Researcher: The surface this minibinder covers is a helix and its neighbouring loops on a Xanthomonadaceae protein, the late embryogenesis abundant protein LEA-2 subgroup domain-containing protein.

The target sequence is: MKHALKLSLAATALALLAACGTGAKRVSPPSAAIQQLTVQANGDWTVDLRLHNFSSVSMRFDSVRLEVSVDEHTAGTLNATPAISIGPTAADVVKVSLKPEGMARIAVADALAGRRSLSYRLQGKVSATPEGASKPREFKVDDRSQLNPAPGLEGVLR

The 91-residue binder starts as: MSMPSIDEIEAEGIRRGESPEQRRKRNKILLKAYQFALKDTKEKIKETKKLLKKASPKEKKARKEYKKDLKELYEFRDWLKEQIKRTKKLL

Computed backbone of the complex, before any changes:
Amino acid sequence: MKHALKLSLAATALALLAACGTGAKRVSPPSAAIQQLTVQANGDWTVDLRLHNFSSVSMRFDSVRLEVSVDEHTAGTLNATPAISIGPTAADVVKVSLKPEGMARIAVADALAGRRSLSYRLQGKVSATPEGASKPREFKVDDRSQLNPAPGLEGVLR
Amino acid sequence: MSMPSIDEIEAEGIRRGESPEQRRKRNKILLKAYQFALKDTKEKIKETKKLLKKASPKEKKARKEYKKDLKELYEFRDWLKEQIKRTKKLL
Repeated sequence: MKHALKLSLAATALALLAACGTGAKRVSPPSAAIQQLTVQANGDWTVDLRLHNFSSVSMRFDSVRLEVSVDEHTAGTLNATPAISIGPTAADVVKVSLKPEGMARIAVADALAGRRSLSYRLQGKVSATPEGASKPREFKVDDRSQLNPAPGLEGVLR
Repeated sequence: MSMPSIDEIEAEGIRRGESPEQRRKRNKILLKAYQFALKDTKEKIKETKKLLKKASPKEKKARKEYKKDLKELYEFRDWLKEQIKRTKKLL
């Protein structure tokens, strides 16, 4: 199993090198997902935002500005300056606070209370700087998924 | 944009076999959400009224949008007040 994975990664690396005159590095748009949403005691949300670097190089994530919708209700904008580097094909998490708009607030409460799935959408822009580059790149993001109430954790969707 | 009322949510919970304690816990969660949403909606009404008052009469499109926003905010505020009232009766 682990040797097969290492061989698969090596084969991918060799294919990239074979393609590589002067263009071996590939910078690809990242994706964003909600790893966890927590409703705070004051009604605000903590969003554990998962950023996935699909590039073949490390990327330092400089800024995030993403509109959040839940069950088609606009919740607001996640703004962060993560200042973290994420390795090739890897992901990491940043915590972002959000004061949700009223209908989104109710949609989350309804999902938690009814123990049902909640659909979400993240749409906006991420700025990241590739390792070895002098300038950041801006990427559009539009990602959708679902969250479920976390068993045993009050006020938590994941 | 239509959301189920608290009475519809309660009826669905009964159909799904929720115990009285599960329904009370759910209704407490929803009550807090309605109350936070009401506070936020009242603040948005105040802000939108200020924008409408500040807008030039010549900015017809912007003023029309603010008036539309206010109508929707007033409707949501009234709906939230009713949900809060009904939810408190179920606790």

Modeller: All structures and outcomes here come from computer prediction, with no assay behind them. Each variant carries mutations in the binder and is compared with the parent sequence, the best design up to that point.

Researcher: What does D40->Q do, in the binder's second helix?

Modeller: Predicted binding is greatly reduced. D40 forms salt bridges with target K99 and R105, and with glutamine there the binder has no reliable placement. Glutamine can form hydrogen bonds but is neutral, which suggests that this basic patch needs a negative partner.

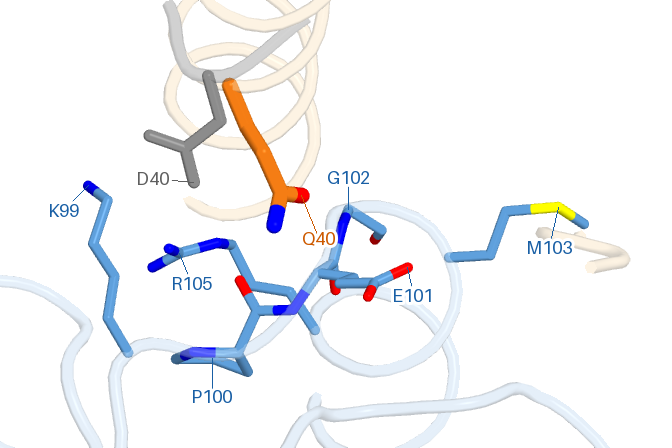
D40->Q laid onto the parent's pose, with the old side chain gray, the new one orange and target residues, including K99 and R105, blue. Only one of the repeated predictions is pictured each time, with dashes for its possible hydrogen bonds; the text follows the consensus of the predictions, so the two can differ.

Researcher: What about M3->L/K28->E?

Modeller: This variant is predicted to bind more tightly and becomes the parent sequence. In the binder's N-terminal loop, M3 rests against target M103, I106 and A107. Leucine keeps these contacts and adds target H73, so its branched shape may fit the largely nonpolar patch better. Position 28, in the second helix, makes no lasting contact as either residue, but the mutations come together and neither can take sole credit.

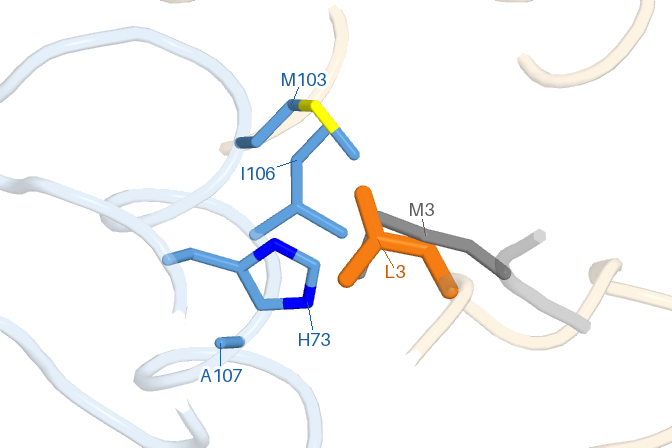
M3->L beside target H73, M103, I106 and A107.

Researcher: How does P4->I/F76->L fare?

Modeller: It underperforms badly in silico. F76, in the binder's third helix, lies against target G102, M103 and I106, while loop residue P4 only grazes target D110. The variant's complex is too uncertain to read. Leucine may cover less of the target helix than the aromatic ring, or losing proline may loosen the loop.

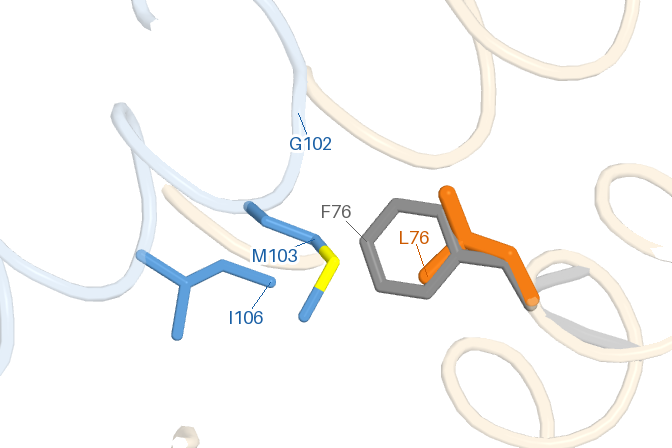
F76->L overlaid on the parent's pose, with target G102, M103 and I106.

Researcher: And D40->A?

Modeller: It is predicted to bind far more weakly. Alanine has neither the charge nor the reach to pair with target K99 and R105 as aspartate does, and no dependable arrangement emerges. As with glutamine, the missing carboxylate is the likely cause.

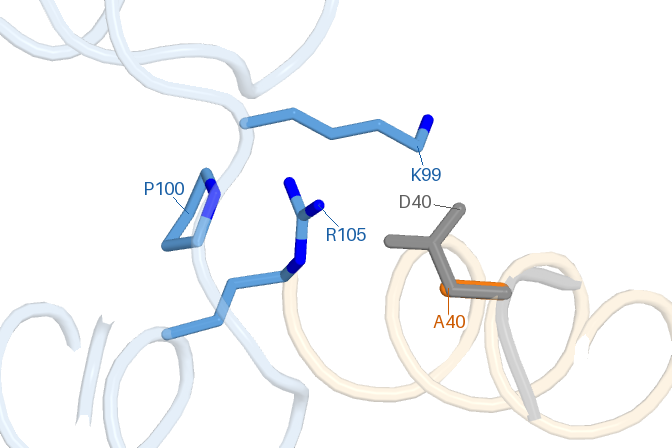
D40->A placed on the parent's pose near target K99, P100 and R105.

Researcher: What happens with A37->Y?

Modeller: That is expected to hurt severely. A37, in the second helix, sits against target G102 and I106, and the tyrosine variant cannot be placed with confidence. Glycine has no side chain and lets helices approach closely, so there is probably no room for a large ring.

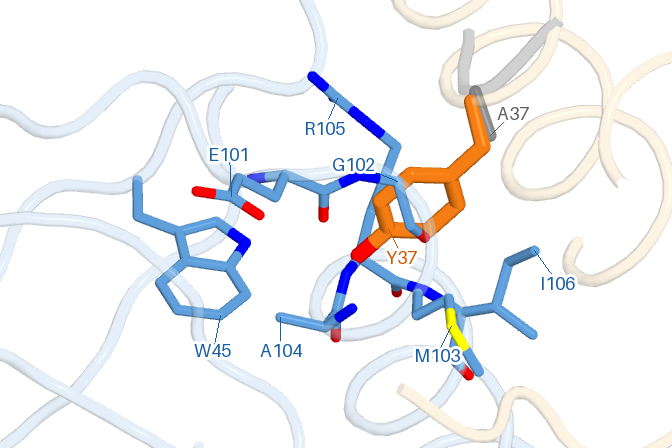
A37->Y superimposed on the parent's pose, among target residues including G102, R105 and I106.

Researcher: And next door, F36->K?

Modeller: Predicted binding falls sharply. F36 lies against target N42, G43 and R105, whereas the lysine variant has no convincing bound position. The mutation removes a flat packing surface and would bring a positive charge near the target's arginine, and either could be responsible.

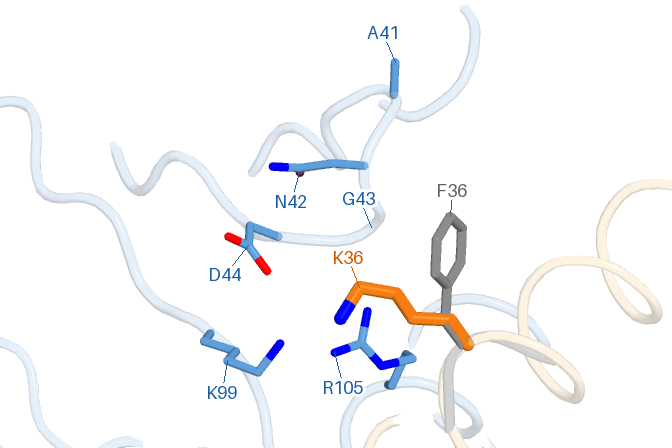
F36->K on the parent's pose, with target residues including N42, G43, K99 and R105.

Researcher: What does I9->F do in the first helix?

Modeller: It is predicted to weaken binding. I9 only brushes target D110, and phenylalanine presses against it. More contact need not help: a nonpolar ring may screen the carboxylate from water while offering little in return.

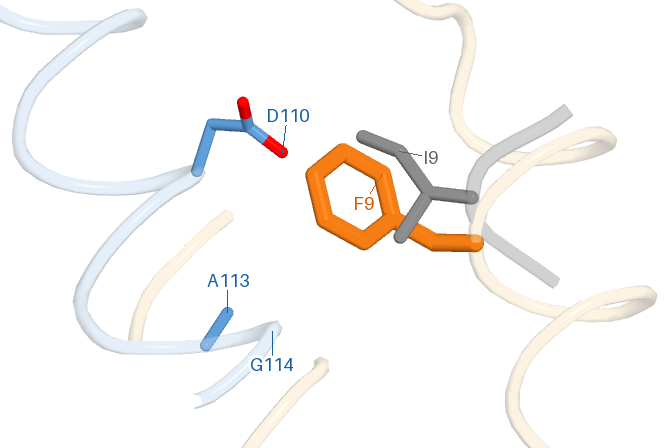
I9->F beside target D110, A113 and G114.

Researcher: How about Y34->Q in the second helix?

Modeller: Predicted binding is reduced. Y34 packs against target I106, which glutamine hardly reaches, and binder F76 loses its own contact with I106. The ring seems to support a nonpolar cluster around that isoleucine in a way a flexible polar chain cannot.

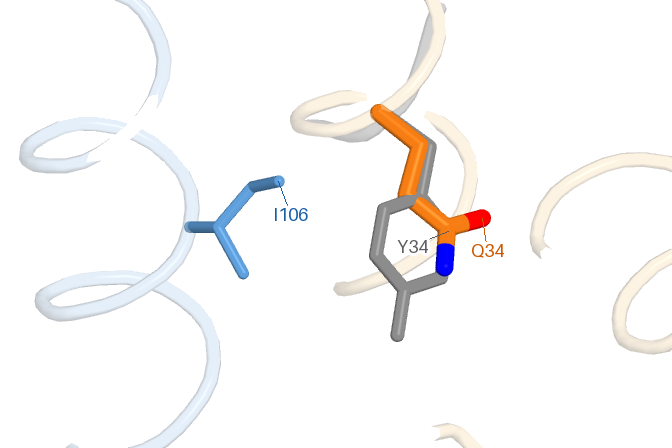
Y34->Q next to target I106.

Researcher: And K44->A, further along that helix?

Modeller: This one underperforms in silico. K44 has a glancing contact with target E101, and alanine has no persistent contact, although binder M1 gains one with target E72. A loose attraction between opposite charges may be lost, but the contacts explain little.

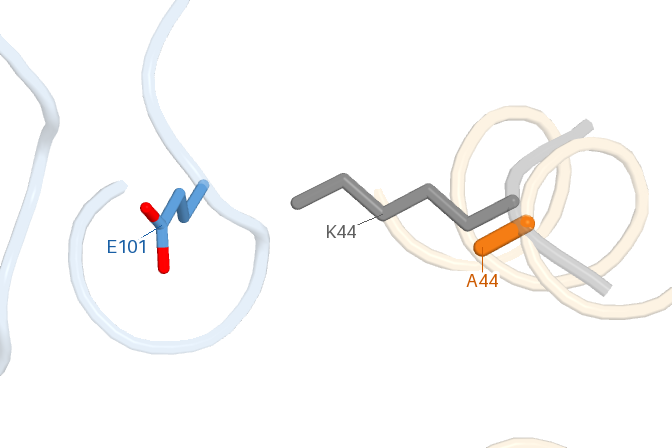
K44->A near target E101.

Researcher: What comes of A37->D/L80->V?

Modeller: The pair is predicted to bind much more weakly. In the parent sequence A37 meets target G102 and I106, and L80, in the third helix, just skims I106. The variant gives no trustworthy complex. Burying a charge at position 37 is a plausible cost, though the valine may contribute too.

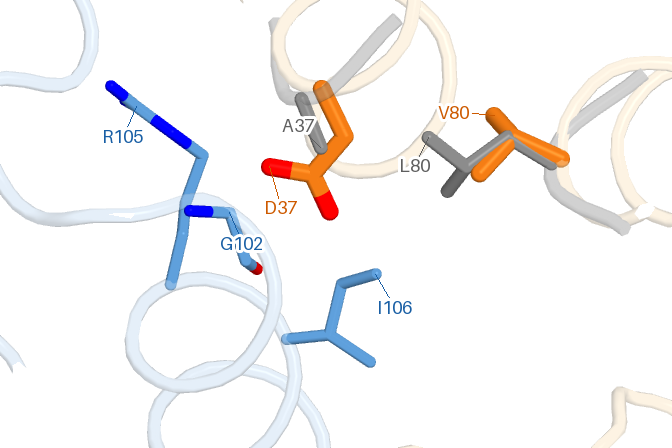
A37->D/L80->V laid over the parent's pose, with target G102, R105 and I106.

Researcher: What about A37->S?

Modeller: Predicted binding is improved, and the serine is carried forward. It stays against target G102 and adds a hydrogen bond to that residue's backbone. It no longer packs against target I106, but binder A33 gains contacts with target R105 and I106. Serine appears small enough for this tight spot, and it supplies a hydrogen bond donor without a charge.

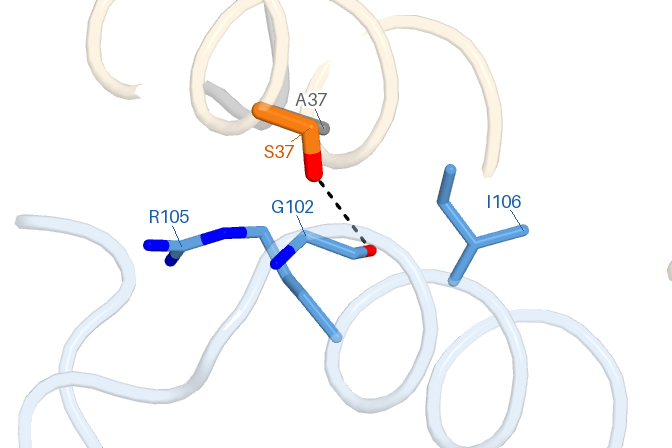
A37->S beside target G102, R105 and I106.

Researcher: And L30->M, also in the second helix?

Modeller: It outperforms the parent sequence in silico and replaces it. By this stage L30 packs only against target A109, while methionine also reaches D110 and A113. The longer, flexible chain probably follows the target helix better, even though binder A33 loses its contact with target I106.

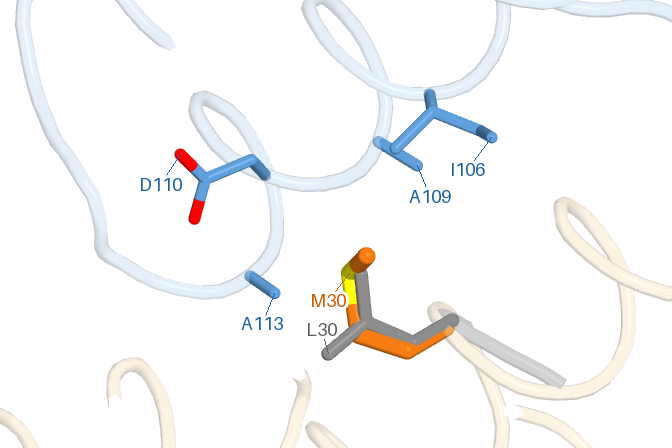
L30->M with target I106, A109, D110 and A113.

Researcher: How does Y34->F/D40->F do?

Modeller: It is expected to hurt a great deal. In the parent sequence Y34 touches target I106 and D40 pairs with target R105, while the variant's placement is unresolved. Position 34 keeps its ring, so suspicion falls on the lost charge at 40, in line with the glutamine and alanine variants. This pair alone cannot establish that.

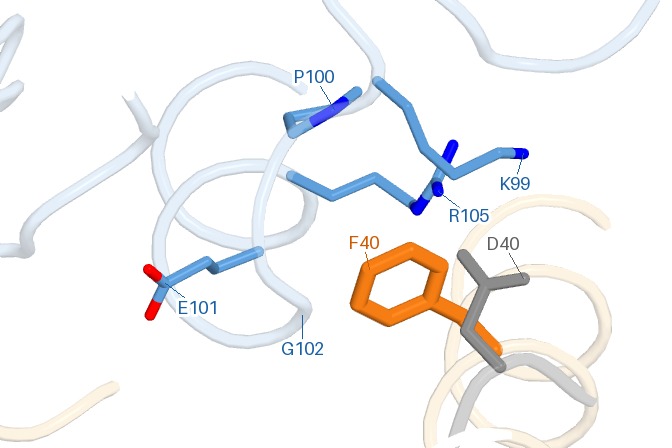
D40->F set on the parent's pose, near target residues including K99 and R105.

Researcher: What does L3->Q do?

Modeller: That mutation is predicted to weaken binding. L3 spans target H73, M103, I106 and A107, and glutamine retains only M103 and I106. A polar amide seems a poorer match than leucine for this greasy surface.

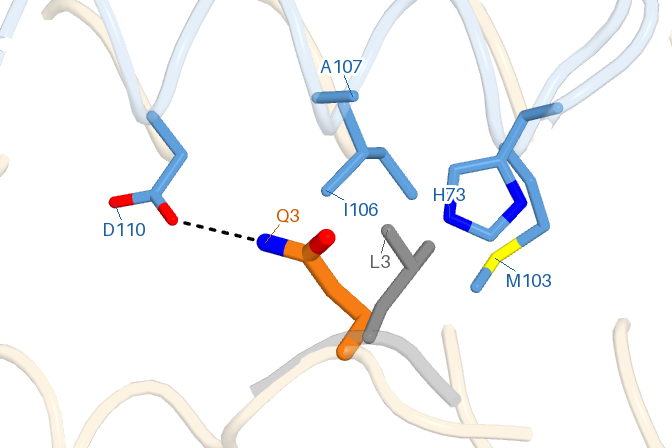
L3->Q beside target H73, M103, I106, A107 and D110.

Researcher: And E18->F, in the loop after the first helix?

Modeller: It is predicted to strengthen binding, so it joins the parent sequence. E18 only grazes target A113, and phenylalanine makes similarly light contact with A113 and G114. Elsewhere, binder R26 gains a salt bridge with target D110, and binder M30 loses target A113. The benefit may be indirect, perhaps because removing a negative charge frees R26 to pair with the target.

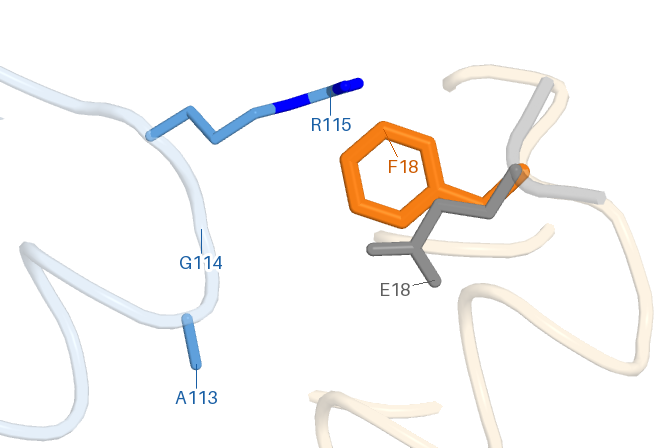
E18->F near target A113, G114 and R115.

Researcher: What about P4->K in the N-terminal loop?

Modeller: Predicted binding is essentially unchanged, and the proline stays. P4 brushes target D110, whereas lysine sits near the like charge of target R116. Binder E12 gains a salt bridge with R116 but also approaches the negative D110, and binder L3 loses target A107. These gains and losses may roughly cancel.

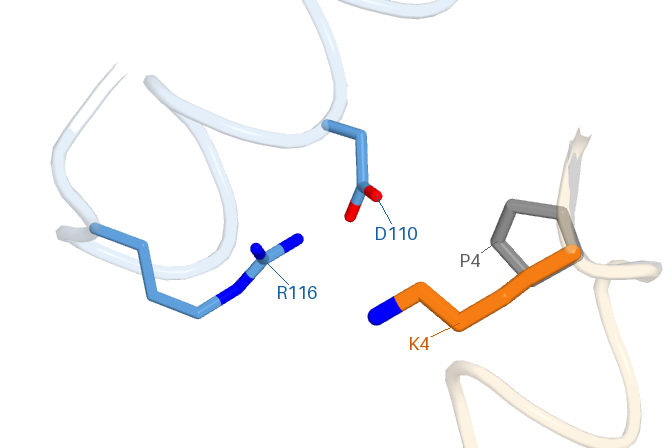
P4->K with target D110 and R116.

Researcher: Which design comes out best overall?

Modeller: The one carrying M3->L/E18->F/K28->E/L30->M/A37->S. It is predicted to bind far more tightly than the starting design, and its interface is modelled with confidence.

Its sequence is: MSLPSIDEIEAEGIRRGFSPEQRRKRNEIMLKAYQFSLKDTKEKIKETKKLLKKASPKEKKARKEYKKDLKELYEFRDWLKEQIKRTKKLL

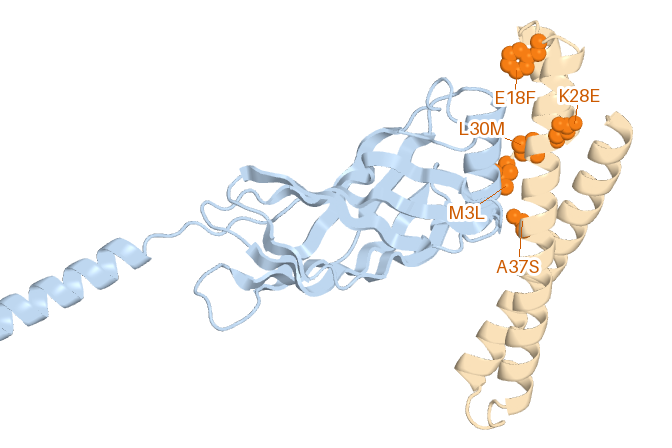
The whole final complex, with the target pale blue, the binder pale orange and side chains that differ from the start as orange spheres.

Researcher: So what does this target want from a binder?

Modeller: The predictions favor nonpolar cover along the target helix. That means leucine at binder position 3 against target H73, M103, I106 and A107, an aromatic ring at 34 against I106, and methionine at 30 against A109 and D110. Binder F76 probably belongs in this group, although it is changed only alongside another mutation.

Toward the start of the target helix, they favor aspartate at binder position 40 for target K99 and R105, phenylalanine at 36 against N42, G43 and R105, and a small residue at 37, preferably serine for its hydrogen bond to the G102 backbone. Lysine at binder position 44 and phenylalanine at 18 are also preferred, for less clear reasons. In the final model, binder R16 bonds to the backbone of target G114, and binder K25 and R26 pair with target E154 and D110 respectively, though no variant tests those positions.

The predictions argue against removing the charge at binder position 40, putting a positive charge at 36, adding bulk or probably charge at 37, placing a polar amide at 3 or 34, and pressing a ring against target D110 from position 9.